Edits to an antibody Fv against three-finger toxin 3

The starting design is an antibody Fv that sits with its heavy CDR-H3 along a strand of the target, three-finger toxin 3 from Colubroidea. Nothing here is assayed; all structures and effects on binding are a model's predictions.

Target: MKTLLLILGVVAFVYLEPGYTTNCFTCTTWTLSCREFEKCPPDKGTCFKRWNSTGIAIRRRYTRGCAAACPNPVGNEKVFCCVTDNCNK

Starting design: VH: QVQLVQSGAEVKKPGSSVKVSCKASGGTFSRYGVSWVRQAPGQGLEWMGWILPFNGIINYAQKFQGRVIITADESSNTAYMELNSLKSEDTAVYYCAKDKDGGIYYSNGDIEIVLDIWGQGTMVTVSS VL: DIVLTQTPLSLPVSLGDQASISCRSSQSLLNDFGNNLLHWYLQKPGQSPKLLIYKASNRFSGVPDRFSGSGSGTDFTLKISRVEAEDLGVYFCSQGGLKGLATFGAGTKLELK

Predicted structure:
Amino acid sequence: MKTLLLILGVVAFVYLEPGYTTNCFTCTTWTLSCREFEKCPPDKGTCFKRWNSTGIAIRRRYTRGCAAACPNPVGNEKVFCCVTDNCNK
Amino acid sequence: QVQLVQSGAEVKKPGSSVKVSCKASGGTFSRYGVSWVRQAPGQGLEWMGWILPFNGIINYAQKFQGRVIITADESSNTAYMELNSLKSEDTAVYYCAKDKDGGIYYSNGDIEIVLDIWGQGTMVTVSS
Amino acid sequence: DIVLTQTPLSLPVSLGDQASISCRSSQSLLNDFGNNLLHWYLQKPGQSPKLLIYKASNRFSGVPDRFSGSGSGTDFTLKISRVEAEDLGVYFCSQGGLKGLATFGAGTKLELK
Repeated sequence: MKTLLLILGVVAFVYLEPGYTTNCFTCTTWTLSCREFEKCPPDKGTCFKRWNSTGIAIRRRYTRGCAAACPNPVGNEKVFCCVTDNCNK
Repeated sequence: QVQLVQSGAEVKKPGSSVKVSCKASGGTFSRYGVSWVRQAPGQGLEWMGWILPFNGIINYAQKFQGRVIITADESSNTAYMELNSLKSEDTAVYYCAKDKDGGIYYSNGDIEIVLDIWGQGTMVTVSS
Repeated sequence: DIVLTQTPLSLPVSLGDQASISCRSSQSLLNDFGNNLLHWYLQKPGQSPKLLIYKASNRFSGVPDRFSGSGSGTDFTLKISRVEAEDLGVYFCSQGGLKGLATFGAGTKLELK
């Protein structure tokens, strides 16, 4: 009885893949040139890029990072989200 | 290259349900959106719904809301589409298809559905 | 409920002809992020659909440069500069992603005269 439970436990553990993490860019820049990134915590696997979309701005300041879910925009902000490595450059 | 392989053809009676599987091989699909699209004989394409397995977001076409259940199992690299309360007009080839780029979505609810890899299709025939 | 109207529904051609297919949307497909969420697919007889053009004008990898897409907002066009036998089939436009949904046009059958 206990031996069968251990065998089932081992089989279940073998089929549980290791946690998958996402690499996201983390720069805050006025350019599209971003080289800073991190391996996000497993519970923050969504990459984001956010910027203010005021109508007179000809330069955009992009804030990037990891999140648990796509952040809600604040004010006139736009938020782009993606879930593959380095997708938020 | 990723391939999508679907379950075999099915013959069903009216009022029953069908569950079609779509297994990815040659790569993982969990970070890519998966759509289900059907095509009745001699007809055009009809989008049914979409899932992003990574975060579990699911969208259904209004016509199928309440009849279709789209799921994914990341451990088996497989997506599923279940269509309930089948009618003869549900006779069609059912396709799964993967988004070209990993799940791209925006804070206003927009996503990008650009289907670059398609399964071979599963014929579902509903007859008495 | 975005409706895509394709014209023509049938397009007879001779090999080497230029072909032009229109897709008109009931609503603008230009999203707030500057993308036209309009895509083109080809379905050859007995095959699954294949991606040709995404976001109005971007040619998918491996698609010959005789295919081009244009348009913005509500009016879009797919052009084939010189039709080859392998181009025959049914062409679908698709709106893919506005408000998390997708739709297809009815299709245009490109066929020999």

Numbering runs sequentially along each chain. Heavy Gly103, Tyr105 and Ser107 pair backbone to backbone with target Val83, Cys81 and Val79, respectively. Heavy Arg31, Leu52 and Phe54 gather around target Val83, while light Phe33 rests against target Trp51 and Lys78. This is the first parent sequence.

1. The first variant has glutamate in place of heavy Tyr105, which lies against target Cys70 and Cys81, and arginine in place of heavy Tyr106, which touches target Phe80. Here's the takeaway for this pair: predicted binding improves. The pose shifts. Glu105 makes little contact, but Arg106 lies along target Cys70, Pro73 and Val79, hydrogen-bonding to Asn72 and the backbones of Cys70 and Val79. Heavy Asp101 now pairs with target Val83, and heavy Arg31 trades its hydrogen bonds for one to target Thr46. Arginine's long stem and polar tip plausibly suit this site, though neither edit is tested alone. This becomes the parent sequence.

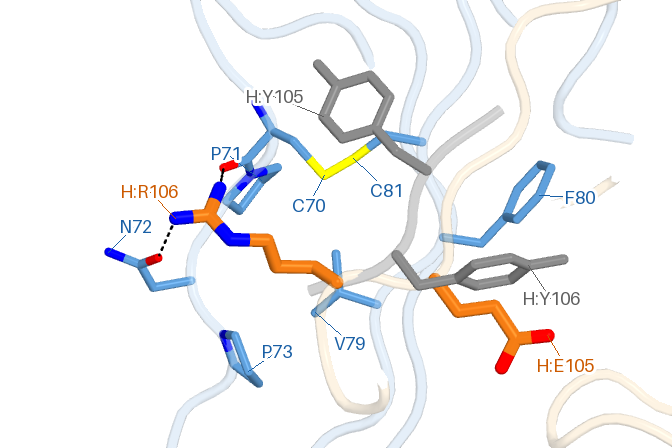
Heavy Tyr106 to arginine and Tyr105 to glutamate near target Cys70, Asn72 and Val79, with old side chains gray, new ones orange and target residues blue. Each close-up shows one of several predicted models, with close polar atoms joined by dashes; the text counts only contacts that most of the models share.

2. Glutamine goes in place of heavy Tyr32, which covers target Val83 and Thr84, and serine in place of heavy Glu112, which touches target Phe80. Given these edits, the model would expect greatly diminished binding. No reliable placement emerges, perhaps because both smaller residues leave nonpolar target surface uncovered.

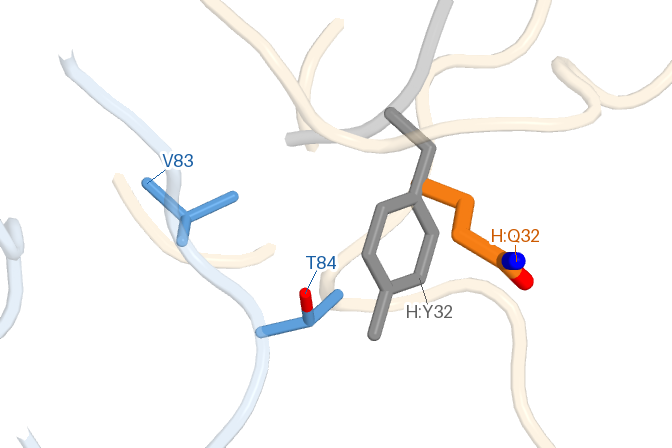
Heavy Tyr32 to glutamine, with target Val83 and Thr84.

3. This variant has valine in place of heavy Phe54, leucine in place of heavy Asp101 and aspartate in place of light Phe33. Phe54 has no lasting contact, Asp101 hydrogen-bonds to target Val83 and Thr84, and Phe33 nestles among target Lys49, Trp51, Tyr62, Lys78, Val79 and Phe80. Think of the set as a large downgrade to predicted binding. The pose is unresolved. Exchanging a well-enclosed ring for a small charged group is one plausible cost.

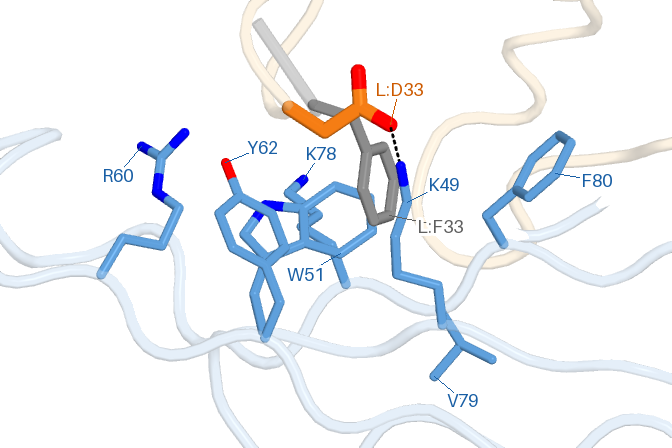
Light Phe33 to aspartate, with target Lys49, Trp51, Tyr62 and Phe80.

4. Leucine goes in place of heavy Gly103, which skims target Phe80 through Cys82, and glutamate in place of light Gly34, which grazes target Arg60. The model suggests that these edits leave affinity far lower than before. It cannot place the Fv with confidence. Either glycine may supply clearance or a backbone shape that its replacement cannot.

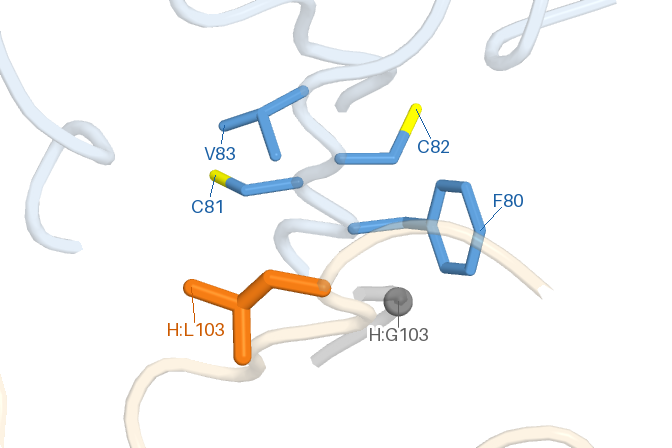
Heavy Gly103 to leucine, with target Phe80 through Val83.

5. Phenylalanine goes in place of heavy Arg106, glycine in place of light Asp32 and tryptophan in place of light Gly34. Arg106 bonds to target Cys70 and Asn72, Asp32 forms a salt bridge with target Lys78, and Gly34 borders target Arg60. The takeaway: predicted binding deteriorates sharply. No dependable pose results. Phenylalanine cannot make arginine's side-chain hydrogen bonds, and glycine cannot form a salt bridge; either may matter.

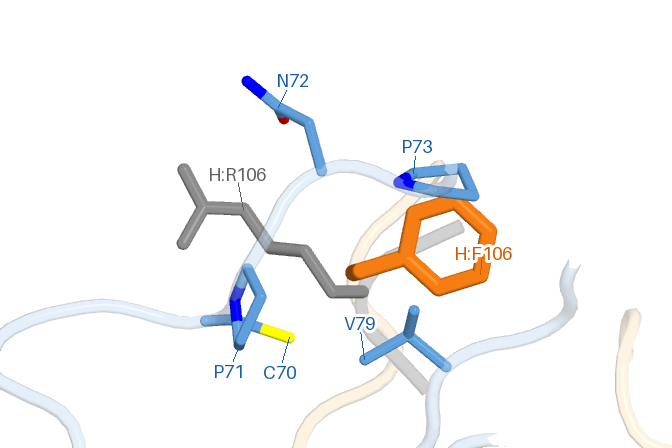
Heavy Arg106 to phenylalanine, with target Cys70 through Pro73 and Val79.

6. Here phenylalanine stands in place of heavy Asp101, which touches target Thr84 and Cys87, and arginine in place of heavy Ser107, which sits against target Pro73 and Lys78. Given this pair, the model would expect much weaker binding. The docking is uncertain. Both replacements add bulk, and arginine may bring an unwelcome positive charge near target Lys78.

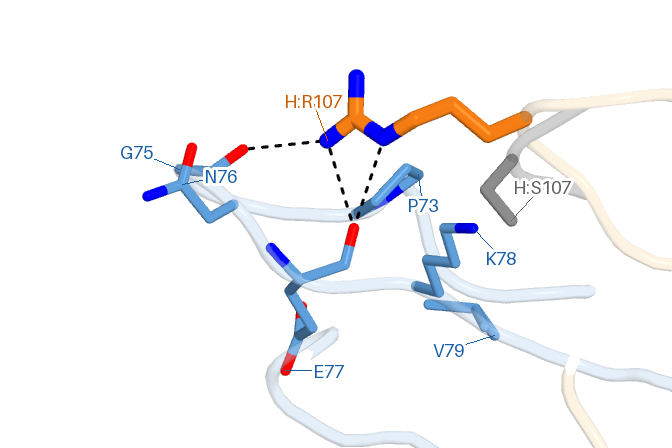
Heavy Ser107 to arginine, with target Pro73, Glu77 and Lys78.

7. Tyrosine goes in place of heavy Phe54, which has no regular target partner, and lysine in place of heavy Glu105, which only brushes target Val79 and Phe80. Think of these edits as a major downgrade to modelled binding. No trustworthy arrangement appears, and such sparse contacts do not explain why.

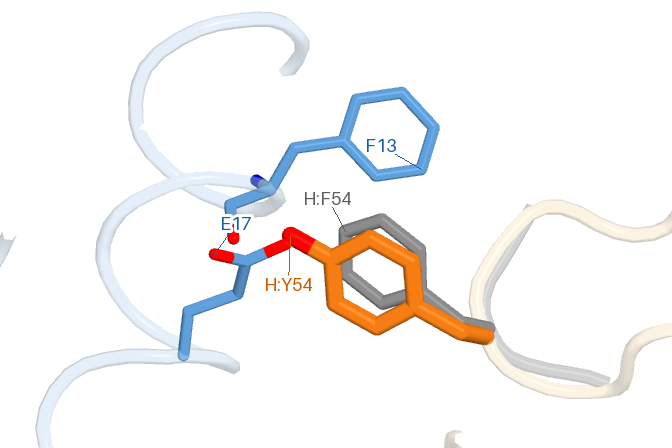
Heavy Phe54 to tyrosine, laid onto the earlier design's pose, with target Phe13 and Glu17.

8. Tyrosine goes in place of both light Phe33, beside target Trp51 and Phe80, and light Gly34, at the edge of target Arg60. The model suggests that this leaves affinity well below that of the parent sequence. The pose is undetermined. The added hydroxyl, the extra ring or both may disturb the fit of CDR-L1.

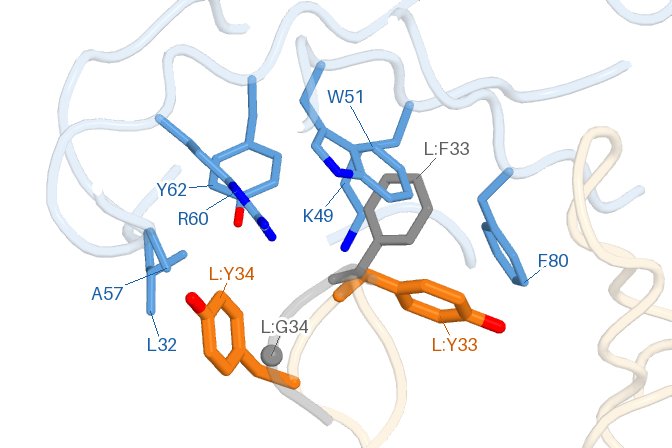
Light Phe33 and Gly34 to tyrosine, with target Trp51, Arg60, Tyr62 and Phe80.

9. This variant has isoleucine in place of heavy Gly103, valine in place of heavy Ile104 and phenylalanine in place of heavy Arg106. Gly103 skims the target strand, Ile104 pairs with the backbone of target Cys81, and Arg106 reaches target Cys70 and Asn72. The takeaway for the three: computed binding deteriorates greatly. In a shifted pose, Ile103 and Phe106 meet target Phe80, while Val104 keeps its pairing and touches target Cys82 and Val83. The hydrogen bonds of position 106 vanish, as does heavy Asp101's pairing with target Val83. The new nonpolar contacts apparently fail to compensate.

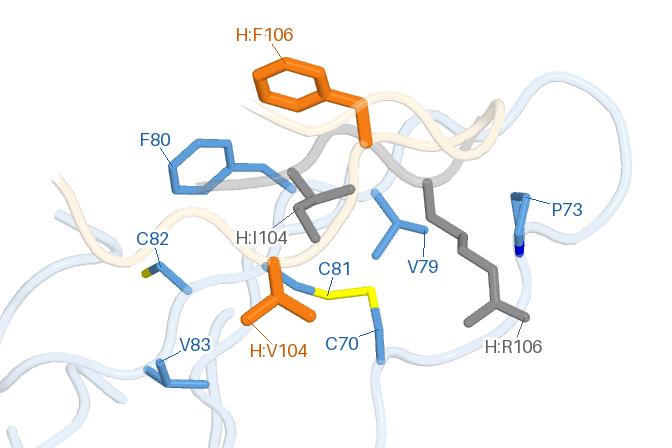
Heavy Arg106 to phenylalanine and Ile104 to valine, with target Cys70, Pro73 and Val79 through Val83.

10. Valine goes in place of heavy Arg31, and tryptophan in place of both heavy Gly102 and light Asp32. Arg31 touches target Tyr20, Thr46 and Val83, Gly102 skirts target Cys81 through Val83, and Asp32 pairs with target Lys78. Given these edits, the model would expect severely diminished binding. It settles on no credible pose. Crowding along the strand and lost polar contacts are both possible causes.

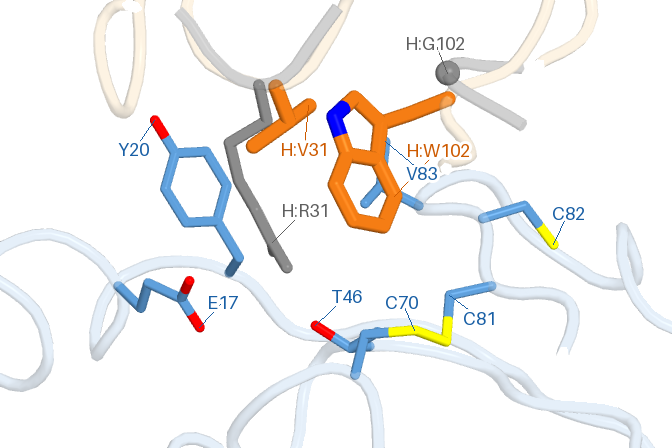
Heavy Gly102 to tryptophan and Arg31 to valine, laid onto the earlier design's pose, with target Tyr20, Thr46 and Cys81 through Val83.

11. Valine again stands in place of heavy Arg31, the hydrogen-bond partner of target Thr46, with glutamate in place of light Asp32, the salt-bridge partner of target Lys78. Think of the pair as a steep downgrade to predicted binding. The placement is unreliable. Keeping the negative charge is not enough here; glutamate's extra length or the missing arginine could be responsible.

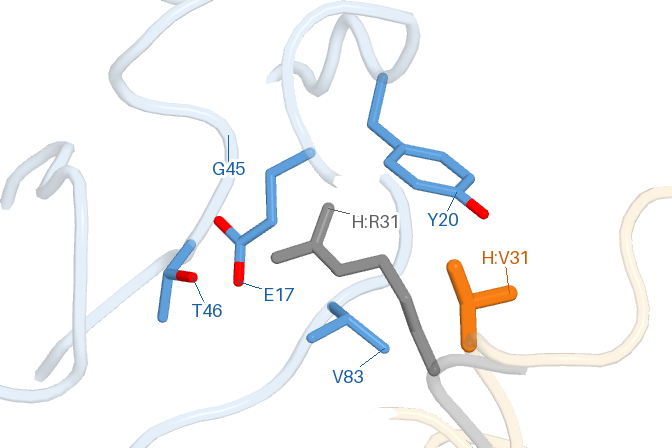
Heavy Arg31 to valine, laid onto the earlier design's pose, with target Tyr20, Thr46 and Val83.

12. Lysine goes in place of heavy Arg31, which spans target Tyr20, Thr46 and Val83, and threonine in place of heavy Ile104, backbone-paired with target Cys81. The model suggests that these edits leave affinity much lower. Thr104 keeps the pairing, but Lys31 retains only target Val83, and heavy Ser107 loses target Pro73. Arginine's broad, flat tip may matter beyond its charge, although threonine could contribute to the drop.

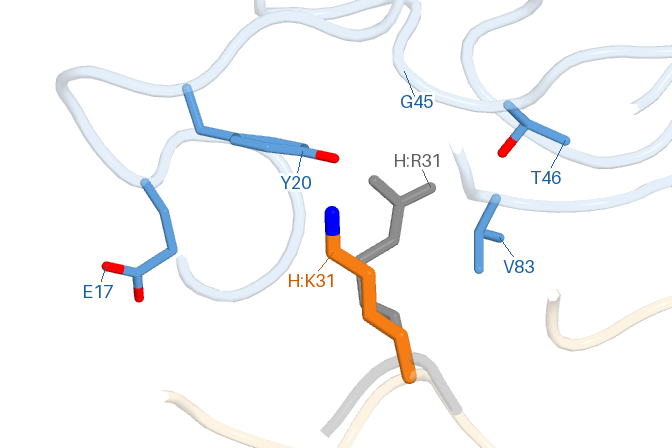
Heavy Arg31 to lysine, with target Tyr20, Thr46 and Val83.

13. Tyrosine goes in place of heavy Arg31, serine in place of heavy Arg106 and lysine in place of light Asn31. The arginines contact the target around Tyr20 and Asn72, respectively, while Asn31 grazes target Arg60. The takeaway: predicted binding deteriorates markedly. The pose remains in doubt. Serine probably lacks the reach needed at 106, and lysine may repel target Arg60.

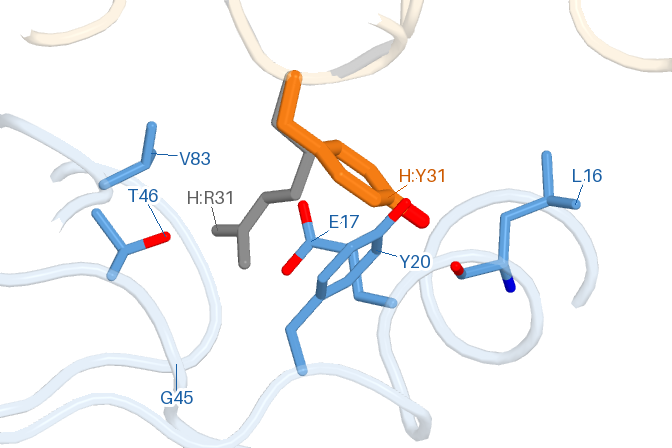
Heavy Arg31 to tyrosine, laid onto the earlier design's pose, with target Tyr20, Thr46 and Val83.

14. Proline goes in place of heavy Gly102, valine in place of heavy Ile104 and tyrosine in place of light Phe33. The heavy residues run alongside target Cys81, and Phe33 occupies the patch around target Trp51. Given this set, the model would expect far weaker binding. Pro102 makes scant contact and Val104 stays paired, but Tyr33 keeps only target Trp51 and Phe80, and heavy Asp101 loses its pairing with target Val83. Proline may distort CDR-H3, or the hydroxyl may unseat the ring.

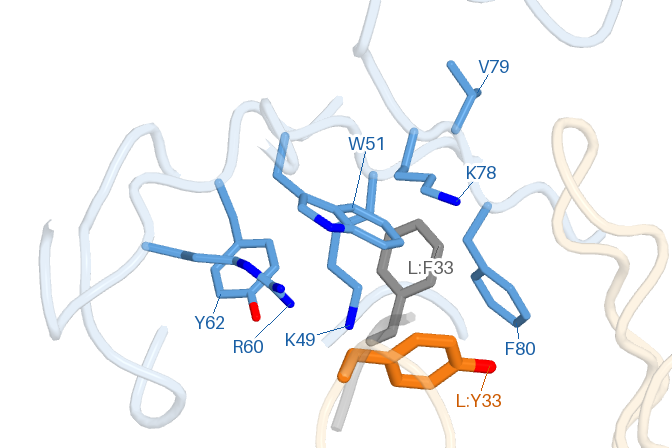
Light Phe33 to tyrosine, with target Lys49, Trp51, Tyr62 and Phe80.

15. This variant has tryptophan in place of heavy Tyr32, isoleucine in place of heavy Asp101 and serine in place of light Asp32. The heavy residues both contact target Val83 and Thr84, and Asp32 pairs with target Lys78. Think of it as a downgrade to predicted binding. Trp32 only grazes target Thr84, and Ile101 keeps just a hydrogen bond from its backbone to that residue. Ser32 touches target Lys78 without a salt bridge. Thinner contacts in both chains likely explain the decline.

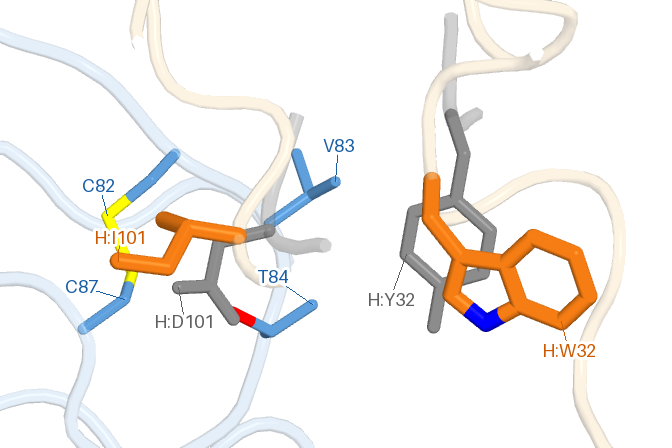
Heavy Asp101 to isoleucine and Tyr32 to tryptophan, with target Val83, Thr84 and Cys87.

16. Tyrosine goes in place of heavy Phe54, which lacks a stable contact, and glutamine in place of light Asp32, which engages target Trp51, Arg60 and Lys78. The model suggests that the pair leaves affinity far lower. No convincing pose forms. Losing the salt bridge may contribute, but Tyr54 also appears in the much weaker variant 7.

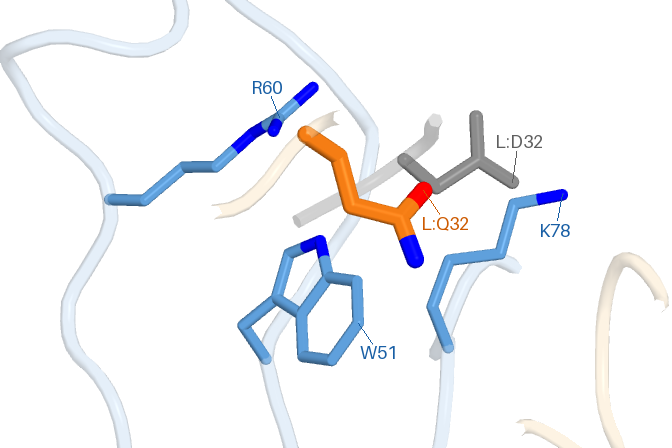
Light Asp32 to glutamine, with target Trp51, Arg60 and Lys78.

17. Proline goes in place of heavy Thr28, glycine in place of heavy Leu52 and lysine in place of heavy Arg106. Thr28 touches target Tyr20, Leu52 has no persistent contact, and Arg106 bonds to target Cys70, Asn72 and Val79. Here's the takeaway for these edits: predicted binding improves. Lys106 keeps all of arginine's contacts, while Pro28 and Gly52 make no lasting ones. Heavy Ser107 gains a hydrogen bond to the backbone of target Val79, and heavy Arg31 loses target Thr46. Lysine appears to meet the same need for length and a hydrogen-bonding tip, but the gain cannot be assigned to one edit. This becomes the parent sequence.

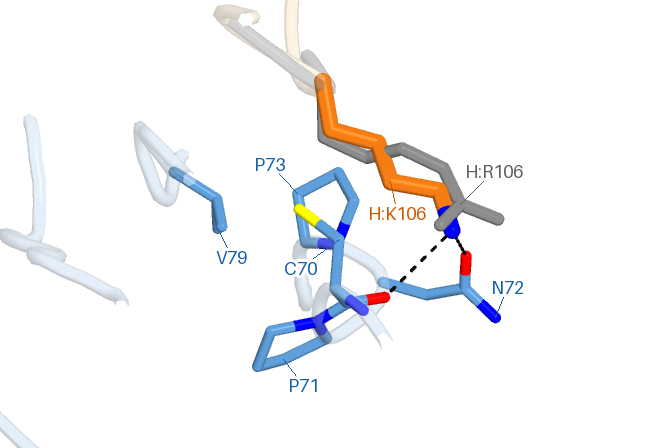
Heavy Arg106 to lysine, with target Cys70 through Pro73 and Val79.

Variant 17 is the best overall, carrying Pro28, Gly52, Glu105 and Lys106 in the heavy chain and an unchanged light chain. It is predicted to bind far better than the start, with moderate confidence in the interface.

Final design: VH: QVQLVQSGAEVKKPGSSVKVSCKASGGPFSRYGVSWVRQAPGQGLEWMGWIGPFNGIINYAQKFQGRVIITADESSNTAYMELNSLKSEDTAVYYCAKDKDGGIEKSNGDIEIVLDIWGQGTMVTVSS VL: DIVLTQTPLSLPVSLGDQASISCRSSQSLLNDFGNNLLHWYLQKPGQSPKLLIYKASNRFSGVPDRFSGSGSGTDFTLKISRVEAEDLGVYFCSQGGLKGLATFGAGTKLELK

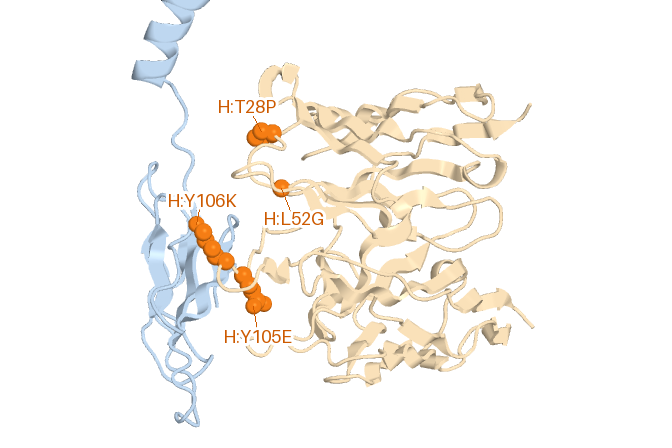
The whole final complex, with the target pale blue, the binder pale orange and side chains that differ from the start as orange spheres.

The predictions favor a CDR-H3 whose backbone pairs with target Val79, Cys81 and Val83 through heavy positions 106, 104 and 101. Heavy 106 suits lysine or arginine, long enough to lie along target Pro73 and hydrogen-bond to Cys70 and Asn72. Around target Tyr20, Val83 and Thr84, the favored heavy residues are Arg31, Tyr32 and Asp101. Small heavy Ser107 fits beside target Pro73 and Lys78, and heavy Glu112 covers target Phe80. The light chain supplies an acidic Asp32 for target Lys78 and an aromatic Phe33 for the patch around target Trp51, Tyr62 and Phe80.

The predictions disfavor replacing the glycines at heavy 102, heavy 103 and light 34, putting a ring or a short side chain at heavy 106, and even conservative swaps at heavy 31, light 32 and light 33. Because every variant combines edits, these are patterns across variants and not isolated effects.